The target is the quinol monooxygenase YgiN from Microbacteriaceae. The site lies across a helical stretch and the neighbouring strand, and a 75-residue minibinder meets it with two helices.

Target sequence: MTVSTLARYECEPGDRETVLALLEPARAATIQEEGCLYFHLLLPREAPDHIFLIEGWRSAEDLAAHRTAPHFTEIILGTIARRVRNRSVEICEELASPAPAGSGSSSHHQLRSTAL

Starting binder: MTQEEKKALRKKFKKEYEAAEKIFEGILKTLDDMLKNNPNLSKKEREEIKAIIFDVDVAYSKVSGIYHKIMKFLK

Modelled complex:
């Protein structure tokens, strides 16, 4: 069963770009872990000091293994978590996604007509 | 151990680990709320709370490592 995490970091004013720079090597290492399905960094349009992280994990065991990795313990916990004003994480079970509109259609045309 | 016994133990340890996760997440949420809900904390007080958060996260990572080792053994 896929396990997802929703994380929110609140950075000190003016510090978001520095935290993003620290996150990039952690993300690069995390996406190479066998059980990592995705690792997305999101920047809220109306909250300039916040970063959202959306992660997908193949299993609870893979997420548990991730928490022992050096790129987690040293970068996320050892550096970033101490630097931000606060950090929260919600662990979620991921519901199956519906197929996108048109996913069952023939590939000879699109369901949406676009100029692109 | 038989595969049936391993399967039953994996299910039991998964349930126990999920309970531990809930406890660690609850402690971390409460500590984070202390930082959010008290904007007038001194710099020293904020650093003390963050140091406690770090200690909780280290303990959490160790428990996650133990769980991972158990589940690997029971494969």
């Amino acid at each position: 069963m896929t396990v997802s995490t929703l994380a929110r970091y609140e950075c000190e004013p003016g510090d978001r770009e520095t935290v993003l720079a620290l996150l990039e090597p952690a993300r690069a290492a995390t996406i190479q872990e066998e059980g990592c399905l995705y690792f997305h960094l999101l920047l809220p349009r109306e909250a300039p000091d916040h970063i959202f992280l959306i992660e997908g994990w193949r299993s609870a065991e893979d997420l548990a293994a991730h928490r022992t990795a050096p790129h987690f313990t040293e970068i996320i916990l050892g550096t970033i978590a101490r630097r931000v004003r606060n950090r929260s994480v919600e662990i979620c079970e991921e519901l199956a996604s519906p197929a996108p509109a048109g996913s069952g259609s023939s590939s000879h045309h699109q369901l949406r007509s676009t100029a692109l | 151990m038989t595969q049936e016994e391993k399967k039953a133990l994996r299910k039991k340890f998964k349930k126990e680990y999920e309970a531990a996760e809930k406890i660690f997440e609850g402690i971390l949420k409460t500590l984070d709320d202390m930082l959010k809900n008290n904007p007038n904390l001194s710099k020293k007080e904020r650093e003390e709370i963050k140091a406690i958060i770090f200690d909780v996260d280290v303990a959490y990572s160790k428990v996650s490592g133990i769980y991972h080792k158990i589940m690997k053994f029971l494969k």

All structures and effects here come from comparing computer predictions of the complex, and none is measured. Each candidate makes one swap in the template, meaning the best design so far.

## Candidate 1: S61N

Q: Binder S61, on helix 2, hydrogen-bonds to the backbone of target R67. What does asparagine do here?

A: Predicted affinity decreases. The candidate cannot be placed reliably on the target, so its contacts offer no explanation.

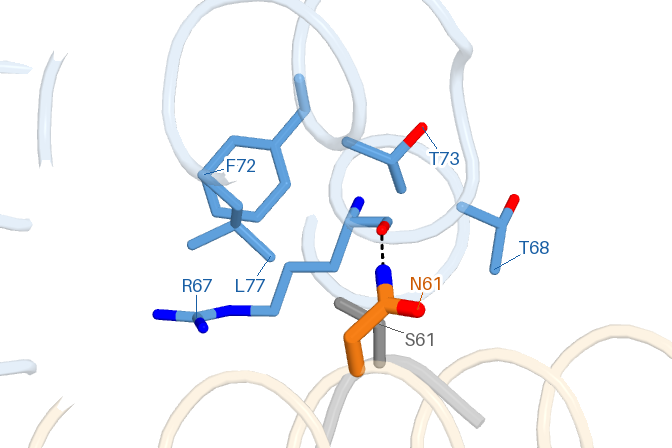
S61N beside target R67, T68, F72, T73 and L77, with the old side chain gray, the new one orange and target residues blue. Throughout, dashed lines are the polar contacts of just the one model drawn; the discussion ignores those that don't recur across predictions.

## Candidate 2: K50R

Q: Binder K50, on helix 2, hydrogen-bonds to the backbone of target V84 and rests against R85. How does arginine compare?

A: It underperforms in silico. The charge is preserved, but the modelled pose is too uncertain to suggest a cause.

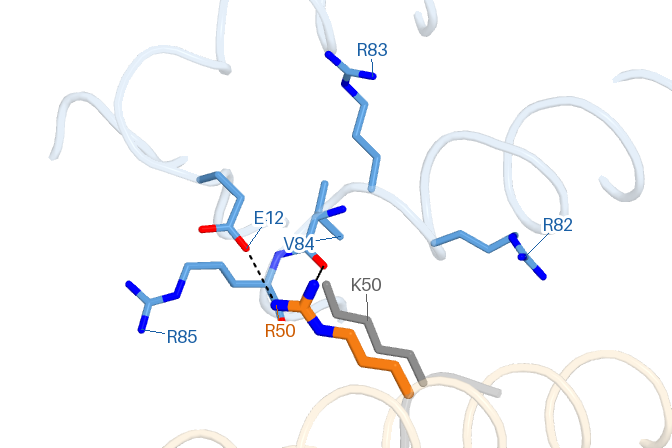
K50R with target E12 and R82 to R85.

## Candidate 3: Y60W

Q: Binder Y60, on helix 2, leans on target R67. What follows from tryptophan?

A: The swap is predicted to impair binding, so the starting design remains the template. No dependable pose emerges to show why.

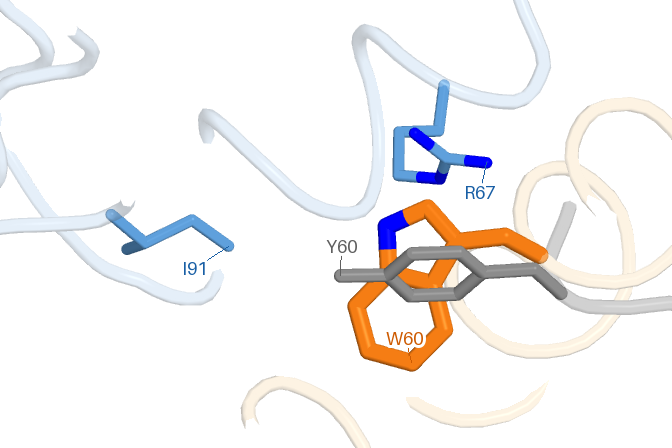
Y60W, overlaid on the template's pose, with target R67 and I91.

## Candidate 4: D32W

Q: Binder D32, on helix 1, only grazes target N86, R87 and S88. What happens with tryptophan?

A: Predicted affinity increases greatly, and this becomes the template. W32 lies against target A81, V84, N86 and R87 and forms a backbone hydrogen bond with N86. The broad ring probably buries surface that a short, charged aspartate cannot cover. Elsewhere, binder E21 reaches target I91 and binder K50 gains a hydrogen bond to the backbone of target R82, while binder D57 loses its salt bridge to target R87.

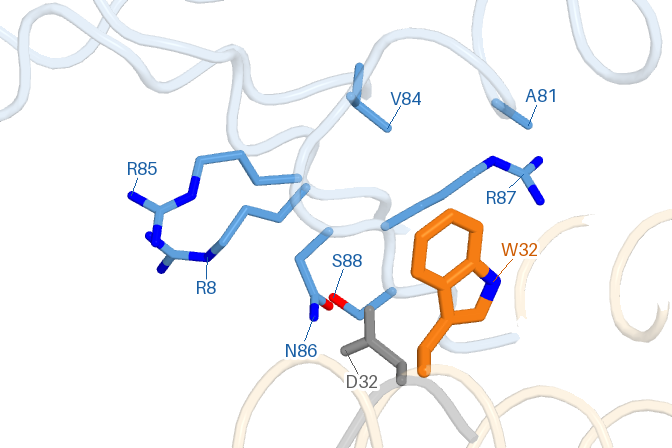
D32W with target R8, A81 and V84 to S88.

## Candidate 5: K14E

Q: Binder K14, on helix 1, makes faint contact with target A60 and E61. What does reversing its charge do?

A: It is predicted to be severely damaging. The pose is unreliable, though repulsion between the new glutamate and target E61 is a plausible cause.

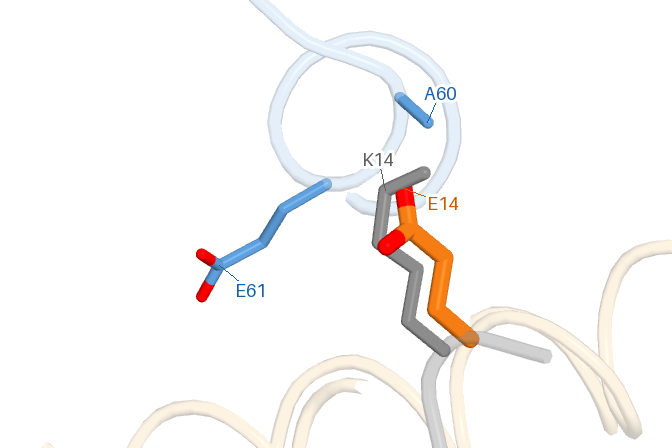
K14E with target A60 and E61.

## Candidate 6: S61N

Q: With W32 in place, binder S61 still bonds to the backbone of target R67. How does asparagine fare in this setting?

A: It again underperforms in silico. N61 touches and hydrogen-bonds to target R67, but the bond to the backbone is gone. Serine's shorter reach may suit that spot better.

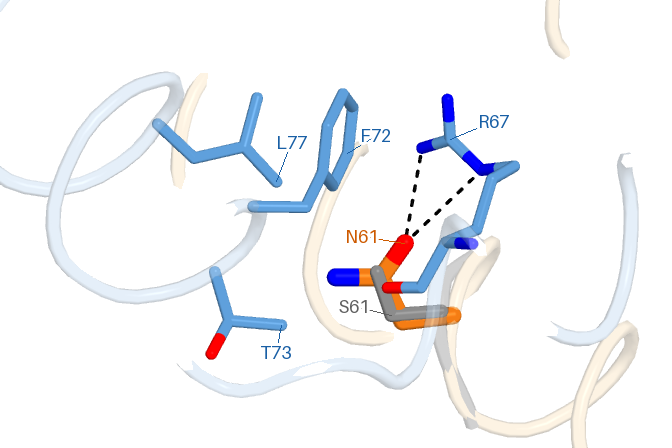
S61N with target R67, F72, T73 and L77.

## Candidate 7: L35F

Q: Binder L35, on helix 1, brushes target R85 and N86. What does phenylalanine bring?

A: A decrease in predicted affinity. F35 settles against target R85, as does binder W32, and binder K36 gains contact with target N86 and a salt bridge to E10. However, W32 loses its backbone hydrogen bond with target N86, which may outweigh those additions.

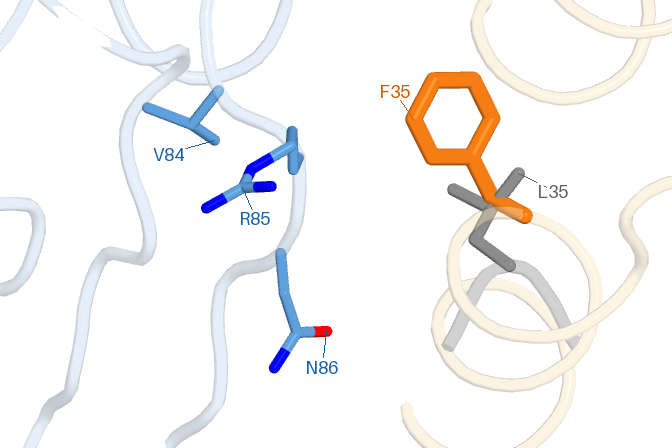
L35F with target V84, R85 and N86.

## Candidate 8: K14L

Q: Binder K14 sits just within reach of target A60 and E61. What if it becomes leucine?

A: The swap is predicted to improve binding and joins D32W in the template. L14 only skims target A60, so contacts do not explain the gain. Leucine may help stabilize the binder's own helices.

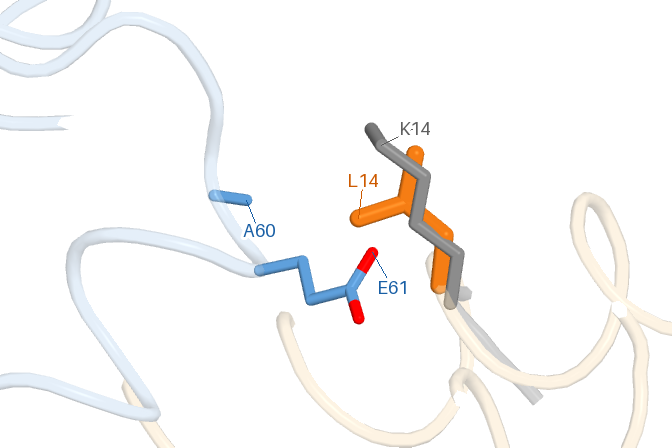
K14L with target A60 and E61.

## Candidate 9: H68V

Q: Binder H68, late in helix 2, rests on target A65. How does valine compare?

A: It outperforms the template in silico and is carried forward. V68 touches both target A64 and A65, whose methyl groups probably suit a compact, nonpolar partner better than a polar ring.

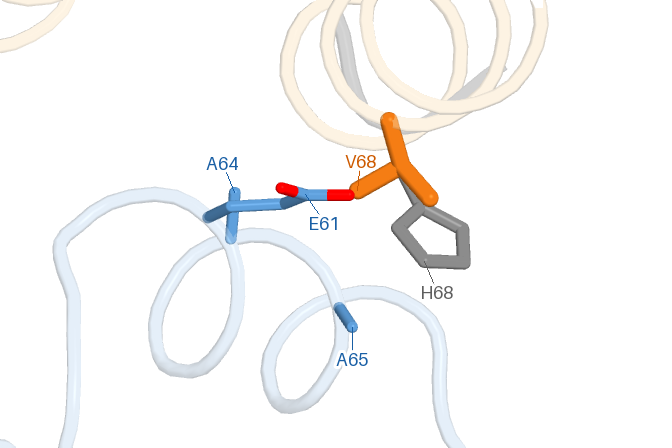
H68V with target E61, A64 and A65.

## Candidate 10: F54Y

Q: Binder F54, on helix 2, lies against target L77. What does tyrosine's added hydroxyl do?

A: Predicted affinity is about the same, and the template keeps F54. Y54 retains target L77 and also reaches G78, a contact that apparently adds little.

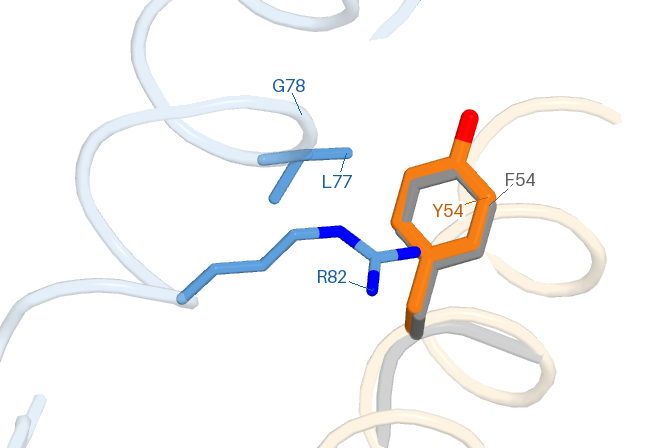
F54Y with target L77, G78 and R82.

## Candidate 11: E25N

Q: Binder E25, on helix 1, contacts I91 on the target's strand. What happens with the shorter, neutral asparagine?

A: The swap is predicted to be tolerated, with no gain, and is not kept. N25 scarcely reaches target I91, while binder W32 picks up target R85. Either the original contact matters little or the new one offsets its loss.

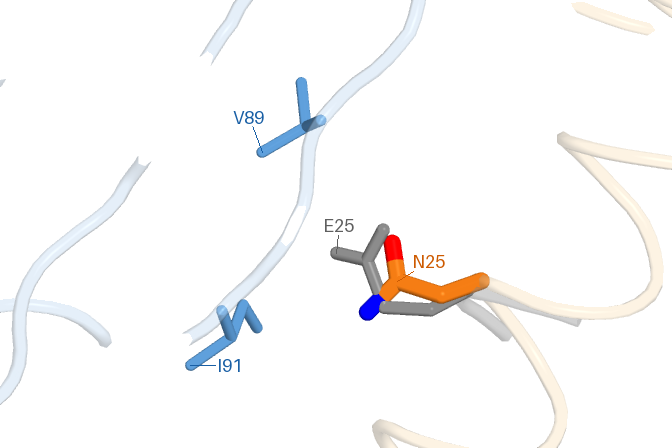
E25N with target V89 and I91.

## Candidate 12: S61E

Q: What if glutamate replaces binder S61, the hydrogen-bond partner of target R67's backbone?

A: Predicted affinity decreases. The glutamate lies against target T68 and T73 without that bond. Binder F54 loses target L77, and binder E21 and E25 replace D57 in pairing with target R67. The longer side chain seems to unsettle its surroundings.

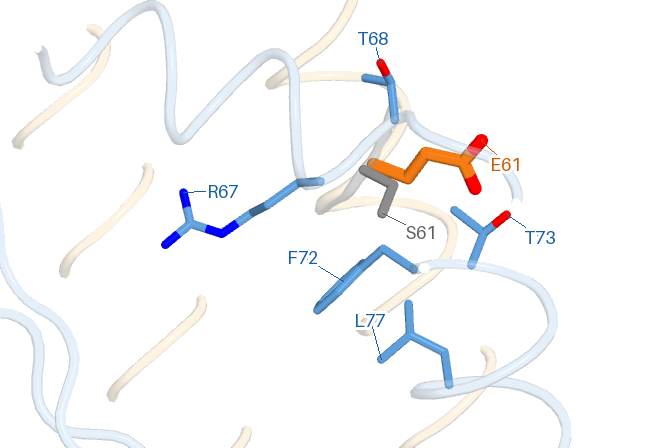
S61E with target R67, T68, F72, T73 and L77.

## Candidate 13: Y17F

Q: Binder Y17, on helix 1, sits against target A64. What does removing its hydroxyl do?

A: The candidate performs on a par with the template in silico, and Y17 stays. F17 still meets target A64, suggesting that the hydroxyl is dispensable. Target R67 trades its salt bridge with binder D57 for one with E21 and gains a hydrogen bond with binder Y60.

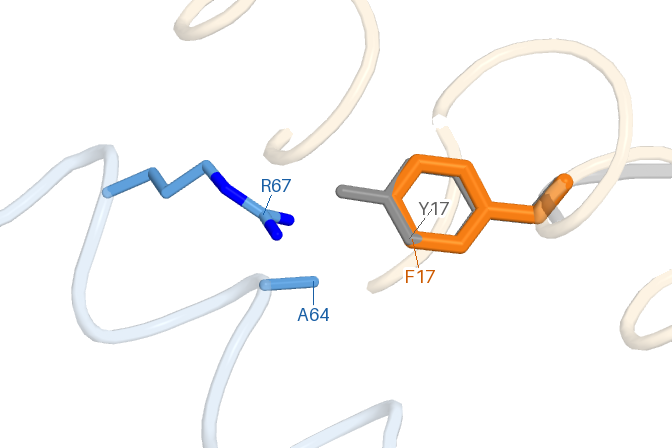
Y17F with target A64 and R67.

## Candidate 14: S61W

Q: Binder S61 offers a hydroxyl to the backbone of target R67. How does tryptophan fare in its place?

A: It is predicted to impair binding. W61 reaches target T73 and L77 but gives up the backbone bond. As with asparagine and glutamate, new contacts apparently fail to make up for serine's close fit.

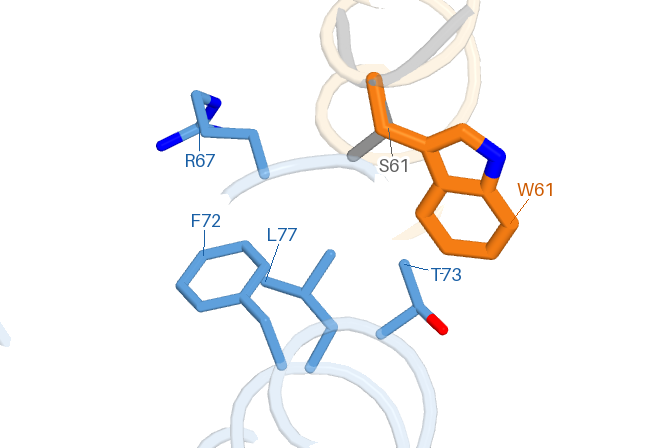
S61W with target R67, F72, T73 and L77.

## Candidate 15: S64T

Q: Binder S64, on helix 2, nestles against target A64. What does threonine's extra methyl group do?

A: Predicted affinity decreases sharply. T64 touches target A64 and T68, but target R67 loses both its backbone bond with binder S61 and its salt bridge with binder D57. Binder Y67 also leaves target E61. The branched side chain probably wedges apart closely fitted helices.

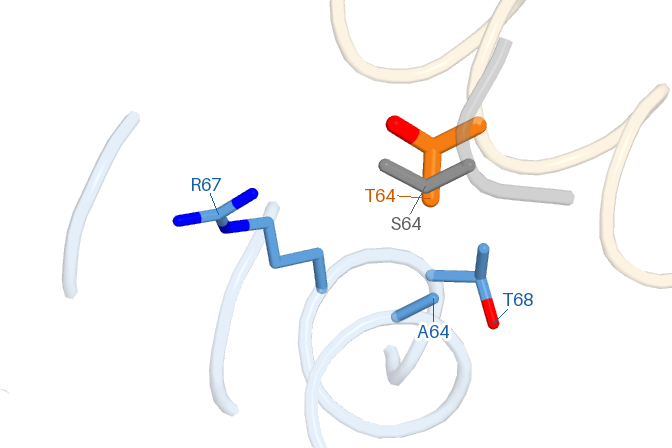
S64T with target A64, R67 and T68.

## Candidate 16: F54H

Q: Binder F54 presents its ring to target L77. What happens with the smaller, more polar histidine?

A: Predicted affinity is essentially unchanged, and the template stands. H54 only grazes target L77 and R82, while target R67 exchanges binder D57 for E25 and Y60. Together with F54Y, this suggests some latitude in the choice of ring.

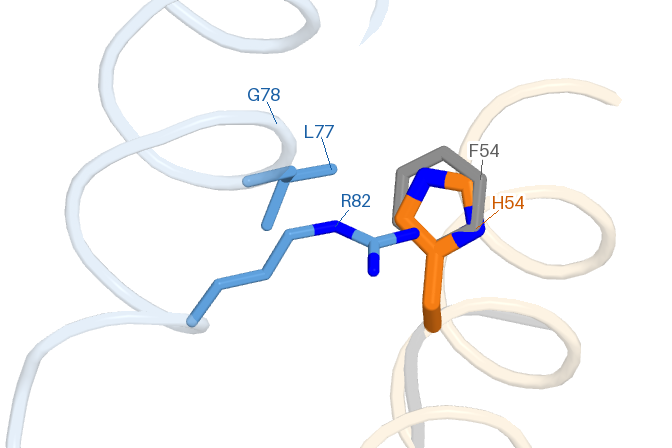
F54H with target L77, G78 and R82.

## What this target wants

The best design is K14L/D32W/H68V, which far outperforms the start in silico and has a confidently modelled interface.

Final binder: MTQEEKKALRKKFLKEYEAAEKIFEGILKTLWDMLKNNPNLSKKEREEIKAIIFDVDVAYSKVSGIYVKIMKFLK

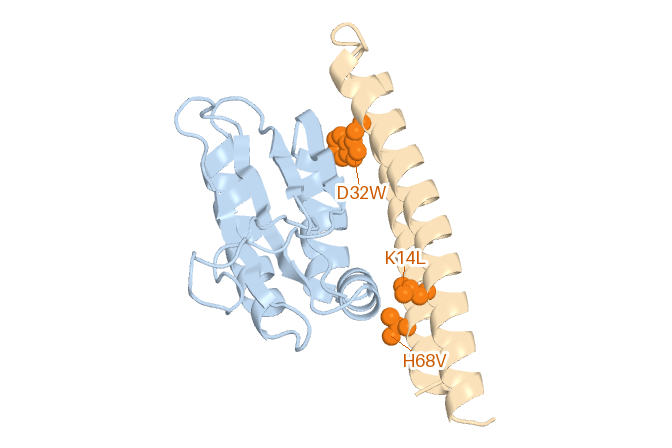
The final complex, with the target pale blue, the binder pale orange and the side chains of K14L/D32W/H68V as orange spheres.

On binder helix 1, the predictions favor above all a tryptophan at 32, covering target A81, V84, N86 and R87. They also prefer leucine at 14, accept tyrosine or phenylalanine at 17, and allow glutamate or asparagine at 25.

On binder helix 2, they favor small residues facing the target's helical stretch: serine at 61 for the backbone bond to target R67, serine at 64 against target A64, and valine at 68 over target A64 and A65. Lysine is preferred to arginine at 50, where it bonds to the target backbone at R82 and V84, and tyrosine to tryptophan at 60, beside target R67. Position 54 accepts each ring tried.

The predictions argue against negative charge at binder position 14, phenylalanine at 35, and added bulk at 61 or 64, even when the larger side chain makes new contacts.